Mutations in an antibody Fv against an ArsR family transcriptional regulator

Target, an ArsR family transcriptional regulator from Seleniivibrio: MTQLDSAVEIIKSIADRNRMRILLMLNKRPMCVCELDAVLGIALSTISAHLKQMRSAGVITSEKDGRWVIYRISDDTSIRTIVSSLSGQLYDDTQVVEDLKMIDGISREECAKK
Starting antibody, VH and VL: VH: QVQLKQSDAELVKPGASVKISCKASGYTFTDRLMHWVKQKPEQGLDWIGYINPDSGDTKYNEKFKDKVTLTADKSSSTASMHLNSLTSEDSAVYFCKRHALFTTYWGQGTTLTVSS VL: DILMTQSHKFMSTSVGDRVSITCKASQDLEYNVAWYQQKPGRSPKVLIYSASLRHTGVPDRFTGSGSGTDFTLTISNVQSEDLTDYFCQQQFDPSLTFGVGTKLELK

The predicted pose of the binder on its target:
């Protein structure tokens, strides 16, 4: 796989409205699927497919913390640079502002009660 | 192309109220927050707050919370700032602004003079 | 709130010199800082966004640098029209904050 092929896969993995929203939320803090669902309000199977695409491209990583799977932005410098640039361009977007405001009031403990 | 056109300068008496407007064109009004900024002569920029034109939600700098009310009218693509109980400390230039990809847009400024 | 500190309100310089204006953030912003120029009676004009990227039409003598908490606007070969006000702004949080500004004056 060439460097060009890898770059294309990275861009494709975030070239979707909801995957971009996931990216920018995870840029704020690590999150589990139920926290992402609390903001997005779409089918869980769709969220899982988005996360799989993003993880397969190396944009996000996951780890277990007890019974939760926690997703985070990759530590790769190239990925962090791309995400930082997108964040600085979109910090004022009305959907992104609302998404980030919602995650301040959400925890995995609260999500688990649902 | 993108334009933020603000209402004309105001000369008002202490204790009155005033409404400053900012009409947006050249983009989808509801896609970006509209910010308001105060600048007194020879001073820096002081953020007043924002309005989300889609939802109507606002956030205010605490120092302006009791002075300012922000509104937005989707049908006219106009954001407005209402200032109450005016004093000489409110004399300033007021700007609306928005962020965009790779740039920022500012209104031309509205000068408010509060004079007895 | 994110505090943006410009430590010098005034700086004296001469035409042809190089001057650096600093801005310090109260938290890590990565690269999310803009620099503005403002002439008397005018709206601010963006010079630099994302810490180092020049806005279209901004002369090469304006250079932005830094990341994290420490940011610098450098003006090389200062021209007479550059003797005006400069502000940093964080582009990280929609609760906007600005530096107090730095006025460049003729020495």
């Amino acid at each position: 796989m060439t460097q060009l092929d890898s770059a294309v896969e990275i861009i494709k993995s975030i070239a979707d409205r909801n995957r971009m929203r996931i990216l920018l939320m995870l840029n704020k803090r690590p999150m589990c699927v139920c926290e992402l669902d609390a903001v997005l309000g779409i089918a869980l199977s769709t969220i899982s497919a988005h996360l799989k695409q993003m993880r397969s491209a190396g944009v996000i990583t996951s780890e277990k913390d007890g019974r939760w799977v926690i997703y985070r932005i990759s530590d790769d410098t190239s990925i962090r640079t791309i995400v930082s640039s997108l964040s600085g361009q979109l910090y004022d977007d009305t959907q992104v502002v609302e998404d980030l405001k919602m995650i301040d009031g959400i925890s995995r403990e609260e999500c688990a009660k649902k | 192309q993108v334009q933020l056109k603000q209402s004309d300068a105001e000369l008002v008496k202490p204790g009155a109220s005033v409404k400053i407007s900012c009409k947006a064109s050249g983009y989808t009004f509801t896609d970006r927050l509209m910010h308001w900024v105060k600048q007194k002569p020879e001073q820096g920029l002081d953020w007043i707050g924002y309005i989300n034109p889609d939802s109507g939600d606002t956030k205010y700098n605490e120092k302006f919370k009791d002075k300012v009310t922000l509104t937005a009218d989707k049908s006219s693509s106009t954001a407005s700032m209402h200032l109450n109980s005016l004093t000489s400390e409110d004399s300033a230039v007021y700007f609306c602004k928005r962020h965009a990809l790779f740039t920022t847009y500012w209104g031309q400024g509205t000068t408010l003079t509060v004079s007895s | 709130d994110i505090l943006m500190t410009q430590s010098h309100k005034f700086m004296s310089t001469s035409v042809g010199d190089r001057v650096s204006i600093t801005c310090k953030a109260s938290q890590d912003l990565e690269y999310n800082v803009a620099w503005y120029q403002q002439k008397p009676g005018r709206s601010p004009k963006v010079l630099i966004y994302s810490a180092s990227l020049r806005h279209t039409g901004v002369p090469d003598r304006f250079t932005g640098s830094g990341s994290g908490t420490d940011f610098t606007l450098t003006i090389s070969n200062v021209q007479s029209e550059d003797l005006t006000d400069y502000f940093c702004q964080q582009q990280f949080d929609p609760s906007l904050t600005f530096g107090v500004g730095t006025k460049l004056e003729l020495k």

Residues are numbered sequentially along each chain, without antibody-specific insertions. ArsR family proteins are typically DNA-binding repressors. No laboratory measurements inform this account: the structures and the binding effects are both computed, and whether any design really binds is unknown.

The site is largely polar. Target helices supply Asn27, Lys28, Arg80, the Ser84 to Gln89 stretch, and Thr94 to Asp104; a loop of Tyr91, Asp92 and Asp93 lies between the last two. In the starting model, VH CDR-H1 and CDR-H2 cover the acidic loop and the helix after it, CDR-H3 reaches Gly88 and Gln89, and VL meets Arg80, Ser84 and Tyr91.

1. The first design combines two mutations, VH threonine 30 to asparagine and VL glutamate 30 to phenylalanine. Computed binding is about unchanged, so the starting antibody remains the best design so far. VL Glu30 forms a salt bridge with target Arg80 and a hydrogen bond with Ser84; Phe30 instead lies against Asn27 and Arg80. VH residue 30 loses its backbone hydrogen bond to Thr94. New VL contacts with Lys28 may offset these losses.

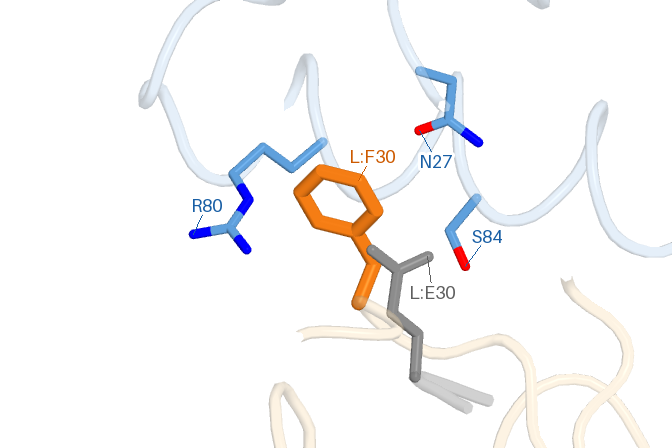
VL glutamate 30 to phenylalanine near target Asn27, Arg80 and Ser84, with the old side chain gray, the new one orange and the target's residues blue. Throughout, dashed lines are the polar contacts of just the one model drawn; the discussion ignores those that don't recur across predictions.

2. Here the mutations are VH leucine 101 to asparagine and VL aspartate 93 to tryptophan. The design is expected to be a weaker binder and is not carried forward. VH Leu101 rests against target Gln89, while VL Asp93 only grazes Tyr91. The model finds no reliable placement for the pair. Tryptophan's bulk is a possible cause, but the two mutations are not separated.

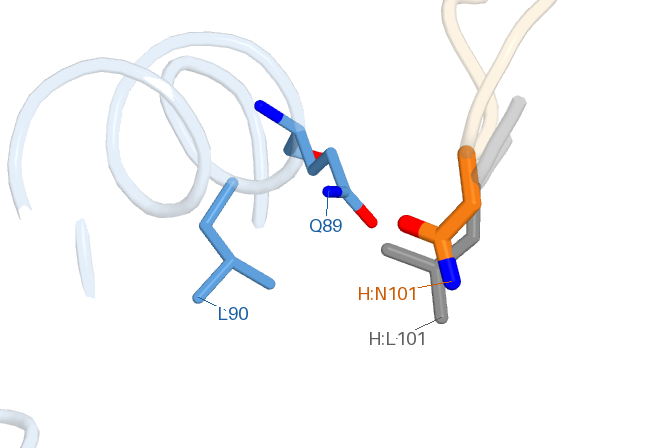
VH leucine 101 to asparagine, with target Gln89 and Leu90.

3. Both mutations are in VL: asparagine 32 to aspartate and leucine 96 to proline. Predicted affinity falls, and the starting antibody stays in place. Asn32 sits lightly beside target Ser84 and Gly88, and Leu96 lies against Tyr91. Neither replacement has a dependable modelled position. Aspartate adds a negative charge and proline a smaller, more rigid side chain; the contacts do not show which matters.

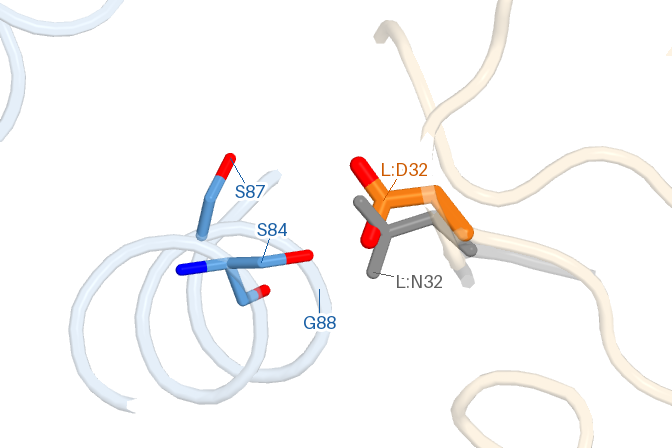
VL asparagine 32 to aspartate, with target Ser84, Ser87 and Gly88.

4. This design changes VH CDR-H3 twice, histidine 99 to asparagine and leucine 101 to phenylalanine. The predicted effect is close to neutral, and the best design so far does not change. His99 bonds to the backbone of target Gly88 and touches Gln89 and Tyr91; Asn99 bonds to Tyr91 and Asp92 instead. Phe101 keeps Gln89 and adds Leu90. Several CDR-H1 backbone bonds disappear, which may cancel the gains.

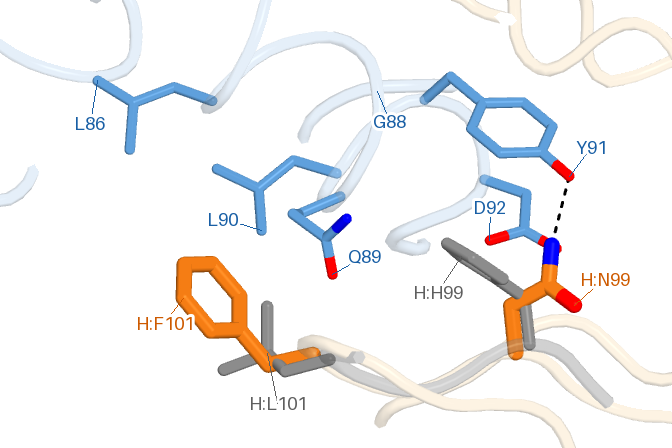
VH histidine 99 to asparagine and leucine 101 to phenylalanine, with target Leu86, Gly88, Gln89, Leu90, Tyr91 and Asp92.

5. The mutations are VH leucine 101 to tyrosine and VL tyrosine 49 to phenylalanine. Computed binding goes down, so neither is kept. Leu101 lies against target Gln89, and the framework residue Tyr49 makes only slight contact with the same residue. The altered complex cannot be placed with confidence. Since Tyr49 loses just its hydroxyl, the larger, more polar residue at 101 is a plausible suspect, though not an isolated one.

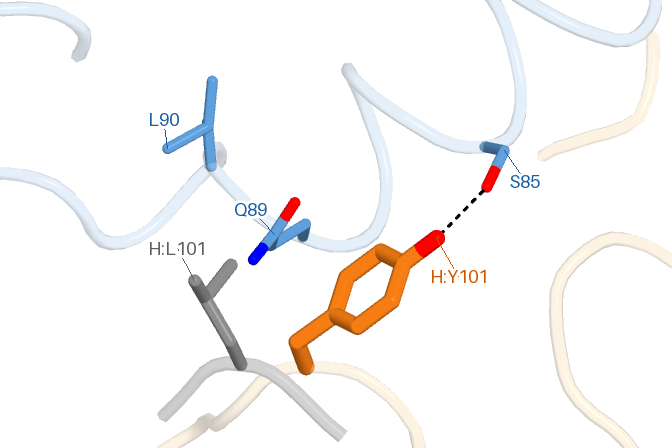
VH leucine 101 to tyrosine, with target Ser85, Gln89 and Leu90.

6. Two neighbors in VH CDR-H1 change, arginine 32 to phenylalanine and leucine 33 to lysine. The design is expected to be a weaker binder, and the starting antibody is retained. Arg32 forms a salt bridge with target Asp93; Leu33 lies against Asp92 and Val97. Those contacts have no reliable counterpart in the new model. Phe32 cannot replace the salt bridge, and a charged Lys33 probably suits Val97 poorly.

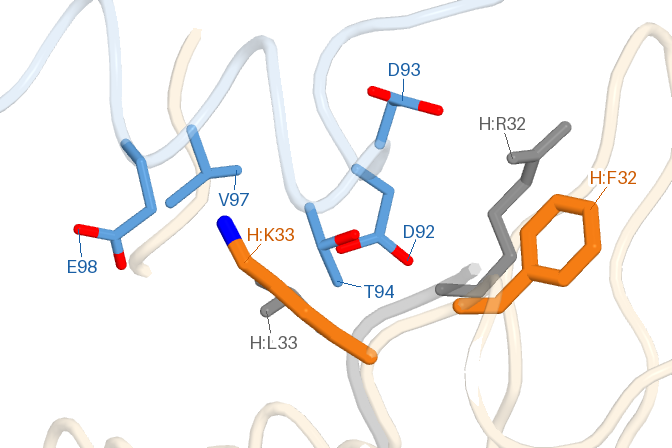
VH arginine 32 to phenylalanine and leucine 33 to lysine, laid onto the earlier design's pose, with target Asp92, Asp93, Thr94, Val97 and Glu98.

7. VH leucine 101 to tyrosine returns, now with VL serine 50 to isoleucine. The predicted effect is negative, and the design is set aside. Leu101 touches target Gln89, and Ser50 is just within reach of it. Again the interface is not confidently modelled. Both replacements are larger, so crowding near Gln89 is possible, but the contacts cannot confirm it.

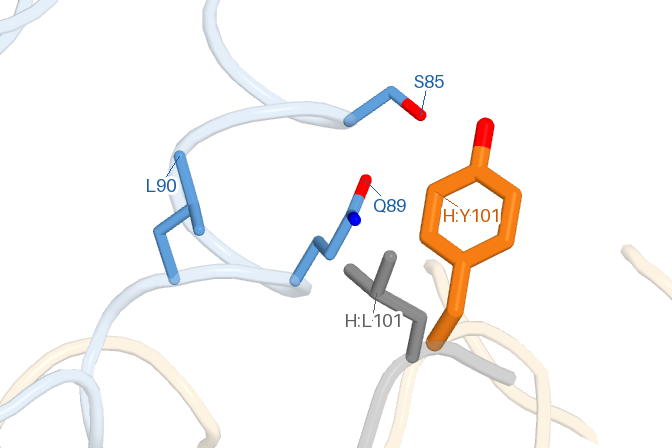
VH leucine 101 to tyrosine in the second pairing, with target Ser85, Gln89 and Leu90.

8. The mutations, both in VH, are aspartate 31 to asparagine and phenylalanine 102 to proline. Predicted affinity hardly moves, and the best design so far stays the same. Residue 31 keeps its backbone-to-backbone hydrogen bond with target Thr94, as expected of a contact that does not use the side chain. Pro102 loses the backbone bond to Gln89 and most of the contact there, apparently at little cost in this context.

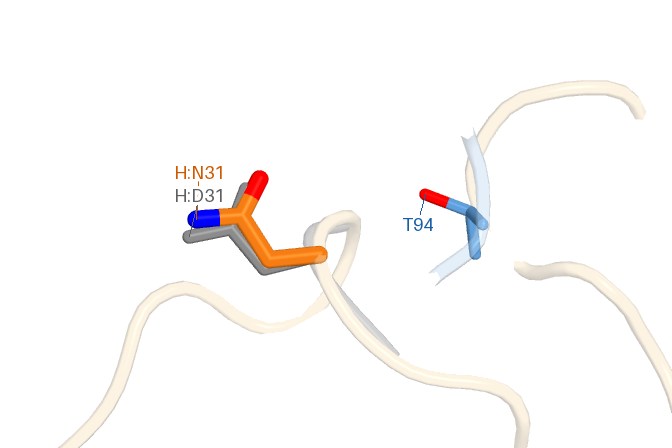
VH aspartate 31 to asparagine, with target Thr94.

9. This design pairs VH leucine 101 to proline with VL asparagine 32 to arginine. It is expected to have reduced affinity, so the starting antibody is kept. Leu101 lies against target Gln89, and Asn32 sits near Ser84 and Gly88. The modelled arrangement is unreliable. Arg32 is much larger than asparagine and positively charged, which may not suit this small, polar patch; Pro101 could contribute equally.

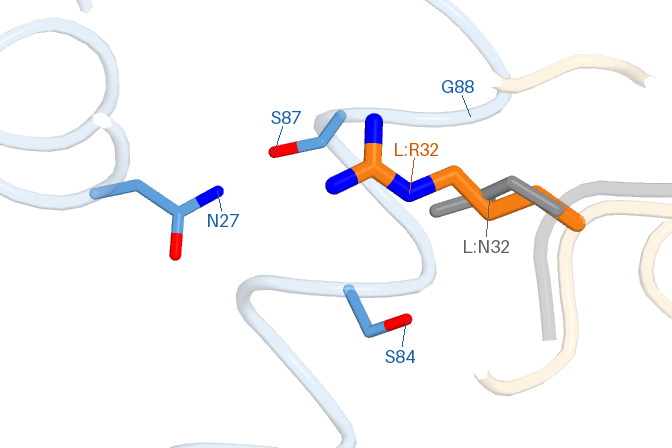
VL asparagine 32 to arginine, with target Asn27, Ser84, Ser87 and Gly88.

10. Adjacent VH residues change: leucine 101 to arginine and phenylalanine 102 to tyrosine. Computed binding goes down, and the mutations are dropped. Both original residues rest against target Gln89, and Phe102 also has a backbone bond to it. Neither new side chain settles in a trustworthy position. Phe102 to tyrosine preserves the aromatic ring, so the charge and length of Arg101 are the larger change, without proof that they are responsible.

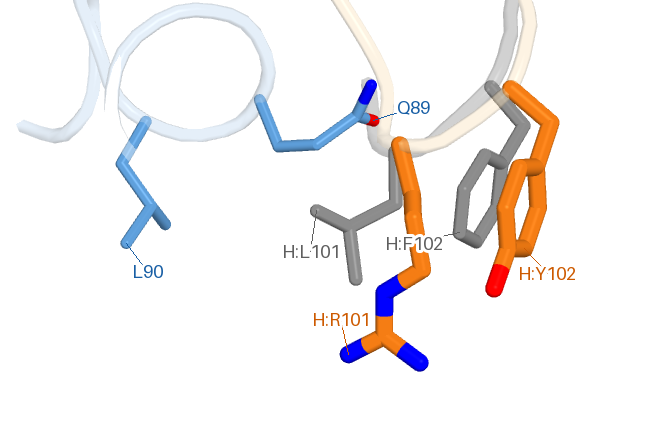
VH leucine 101 to arginine and phenylalanine 102 to tyrosine, with target Gln89 and Leu90.

11. The pair is VH histidine 99 to leucine and VL asparagine 32 to aspartate. The design is expected to be a weaker binder and does not advance. His99 bonds to the backbone of target Gly88 and lies against Gln89 and Tyr91, while Asn32 has only light contact with Ser84 and Gly88. No secure pose emerges. Leu99 cannot hydrogen-bond through its side chain, a likely handicap, although Asp32 changes too.

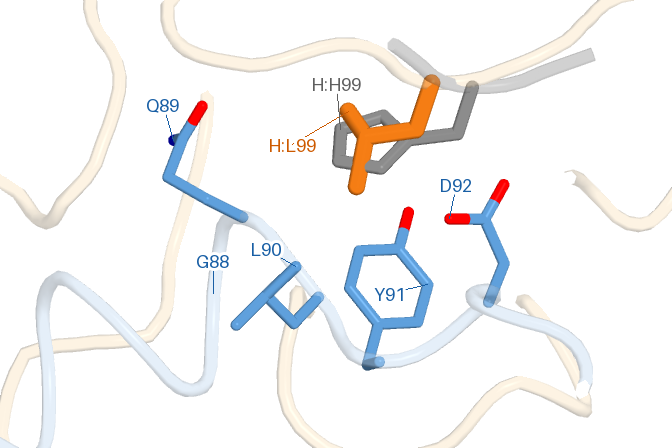
VH histidine 99 to leucine, with target Gly88, Gln89, Leu90, Tyr91 and Asp92.

12. VH leucine 101 to asparagine is combined with VL glutamate 30 to asparagine. Predicted affinity rises by a large margin, making this the best design so far; both mutations are carried forward. Asn101 contacts target Gln89 less than leucine did. The side chain of Asn30 bonds to the backbone of Arg80 and still lies against Ser84, so a smaller, neutral polar group seems sufficient here. VH Phe102 gains Ser85 and Tyr50 gains Val97, while Arg32 loses its salt bridge. The separate contributions are unknown.

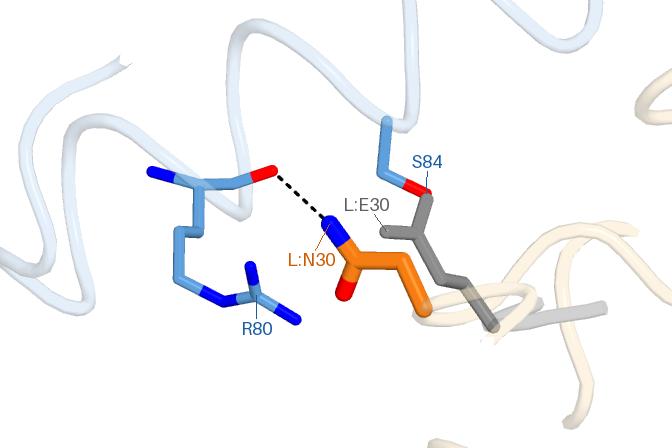
VL glutamate 30 to asparagine, with target Arg80 and Ser84.

13. Starting from that design, two VL residues change: asparagine 32 to serine and proline 94 to asparagine. Computed binding drops sharply, and neither mutation is retained. Asn32 now bonds to target Ser84, and Pro94 lies against Asp92 and Val97. The new contacts cannot be modelled reliably. Asn94 is more polar than proline, which may weaken the contact with Val97, but the shorter Ser32 could also matter.

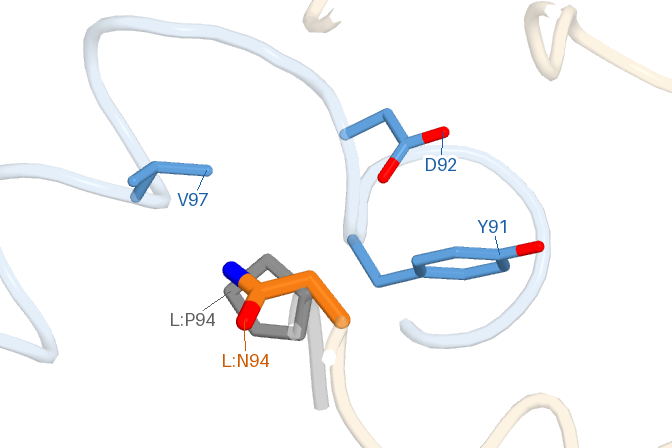
VL proline 94 to asparagine, with target Tyr91, Asp92 and Val97.

14. The mutations are VH phenylalanine 102 to threonine and VL phenylalanine 92 to asparagine. The predicted effect is strongly negative, so the best design so far stands. Phe102 covers target Ser85, Gly88 and Gln89, while Phe92 lies against Lys28. The replacements have no dependable placement. Each swaps an aromatic ring for a smaller polar group, and lost contact area is a reasonable inference for the pair.

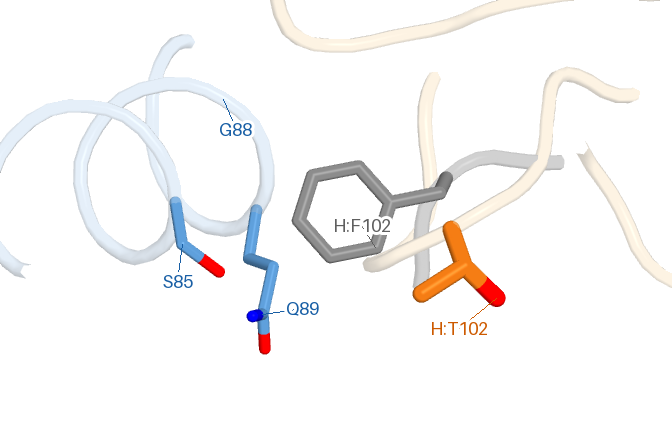
VH phenylalanine 102 to threonine, with target Ser85, Gly88 and Gln89.

15. In VH, leucine 33 becomes alanine and alanine 100 becomes lysine. The design is expected to be a stronger binder, and both mutations are carried forward. Leu33 lies against target Asp92, Thr94 and Val97; Ala33 keeps Val97 and forms a backbone-to-backbone bond with Asp92. Thr30 and Asp31 regain backbone bonds to Thr94, perhaps because the smaller side chain allows a closer fit. Residue 100 has no steady target contact before or after, so its role is unexplained.

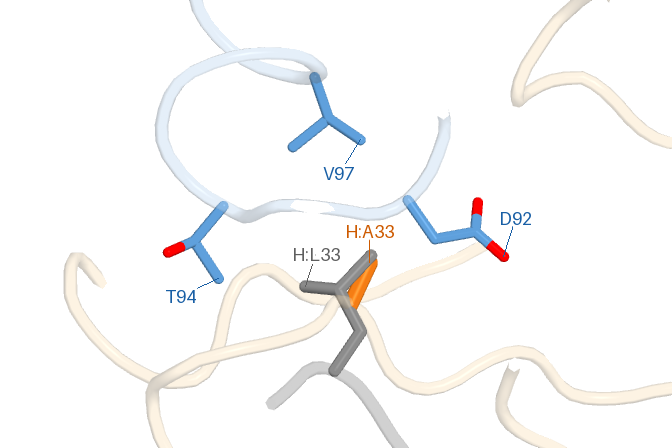
VH leucine 33 to alanine, with target Asp92, Thr94 and Val97.

16. This design contains VH arginine 32 to lysine and VL leucine 96 to histidine. Predicted affinity falls steeply, and the previous design is kept. Arg32 lies against target Asp92, and Leu96 against Tyr91. Neither contact is reliably reproduced. Lys32 retains the positive charge, so loss of charge at that position cannot explain the result; the more polar His96 may fit less well against Tyr91.

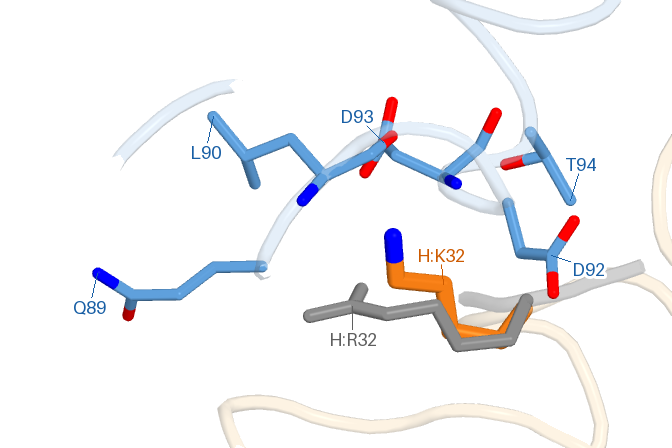
VH arginine 32 to lysine, laid onto the earlier design's pose, with target Gln89, Leu90, Asp92, Asp93 and Thr94.

17. VH arginine 32 changes to methionine and VL tyrosine 31 to alanine. Computed binding goes up, and this becomes the best design so far, with both mutations kept. Arg32 touches target Asp92; Met32 touches Asp92 and Asp93. Tyr31 lies against Ser84, whereas Ala31 reaches it through a backbone hydrogen bond. Smaller size at VL 31 may permit that closer approach, but the two effects are not separated.

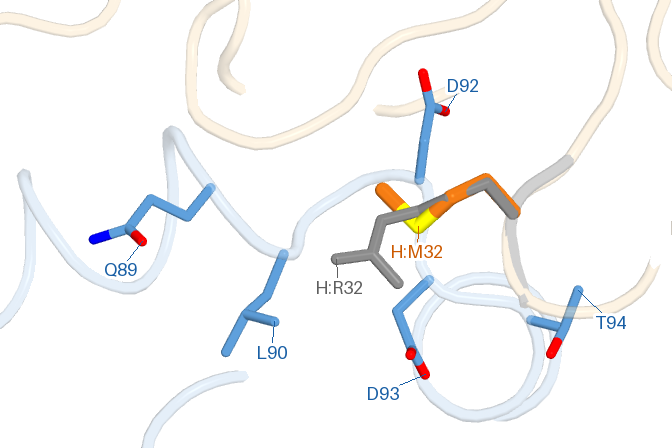
VH arginine 32 to methionine, with target Gln89, Leu90, Asp92, Asp93 and Thr94.

18. The mutations are VH threonine 58 to aspartate and VL glutamine 91 to tyrosine. The pair is expected to reduce affinity, so it is not adopted. Asp58 keeps the backbone bond to target Lys101, and Tyr91 of VL adds Gly88 to its contact with the target's own Tyr91. Some neighboring contacts are gained and others lost. These changes do not clearly explain the decline.

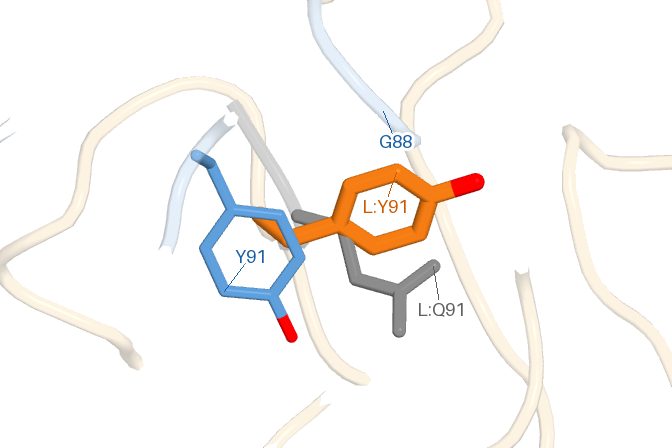
VL glutamine 91 to tyrosine, with target Gly88 and Tyr91.

The overall best is therefore the design from paragraph 17. It carries VH Met32, Ala33, Lys100 and Asn101 with VL Asn30 and Ala31, and its predicted affinity is far above that of the starting antibody.

Final antibody, VH and VL: VH: QVQLKQSDAELVKPGASVKISCKASGYTFTDMAMHWVKQKPEQGLDWIGYINPDSGDTKYNEKFKDKVTLTADKSSSTASMHLNSLTSEDSAVYFCKRHKNFTTYWGQGTTLTVSS VL: DILMTQSHKFMSTSVGDRVSITCKASQDLNANVAWYQQKPGRSPKVLIYSASLRHTGVPDRFTGSGSGTDFTLTISNVQSEDLTDYFCQQQFDPSLTFGVGTKLELK

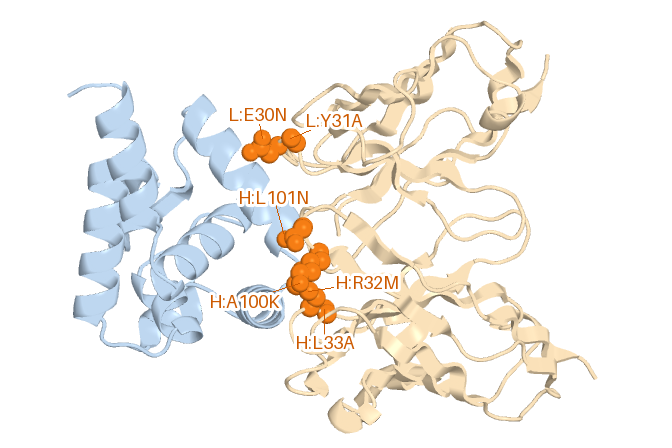
The whole final complex, with the target pale blue, the binder pale orange and the side chains that differ from the start shown as orange spheres.

What this target wants from a binder, as far as the predictions favor anything, is close contact with a polar surface. Around target Asp92 to Thr94, they favor a small residue at VH 33, where alanine does well and lysine appears in a weaker pair. Met32 is favored beside it, while phenylalanine and lysine at 32 occur only in losing pairs. VH Asn52 and the backbones of Thr30 and Asp31 hold Thr94 in the final model.

At CDR-H3, position 99 appears to need a hydrogen-bonding side chain: histidine is kept, asparagine is about neutral and leucine is in a losing pair. Phe102 is best left aromatic in the final setting, although proline was tolerated earlier. Asn101 occurs in both a weaker and a much stronger pair, so its value depends on context; tyrosine, proline and arginine there all accompany losses.

On VL, small residues at 30 and 31 suit Arg80 and Ser84, and Asn32 is worth keeping, since aspartate, arginine and serine all coincide with weaker predictions. Apolar Pro94 and Leu96 and aromatic Phe92 also merit caution. Charge pairs complete the final model: VH Asp57 with Lys101, VH Lys59 with Asp104, VL Asp28 with Arg80 and VL Asp93 with Lys28. Most of these lessons come from paired mutations, so single changes would be needed to assign credit.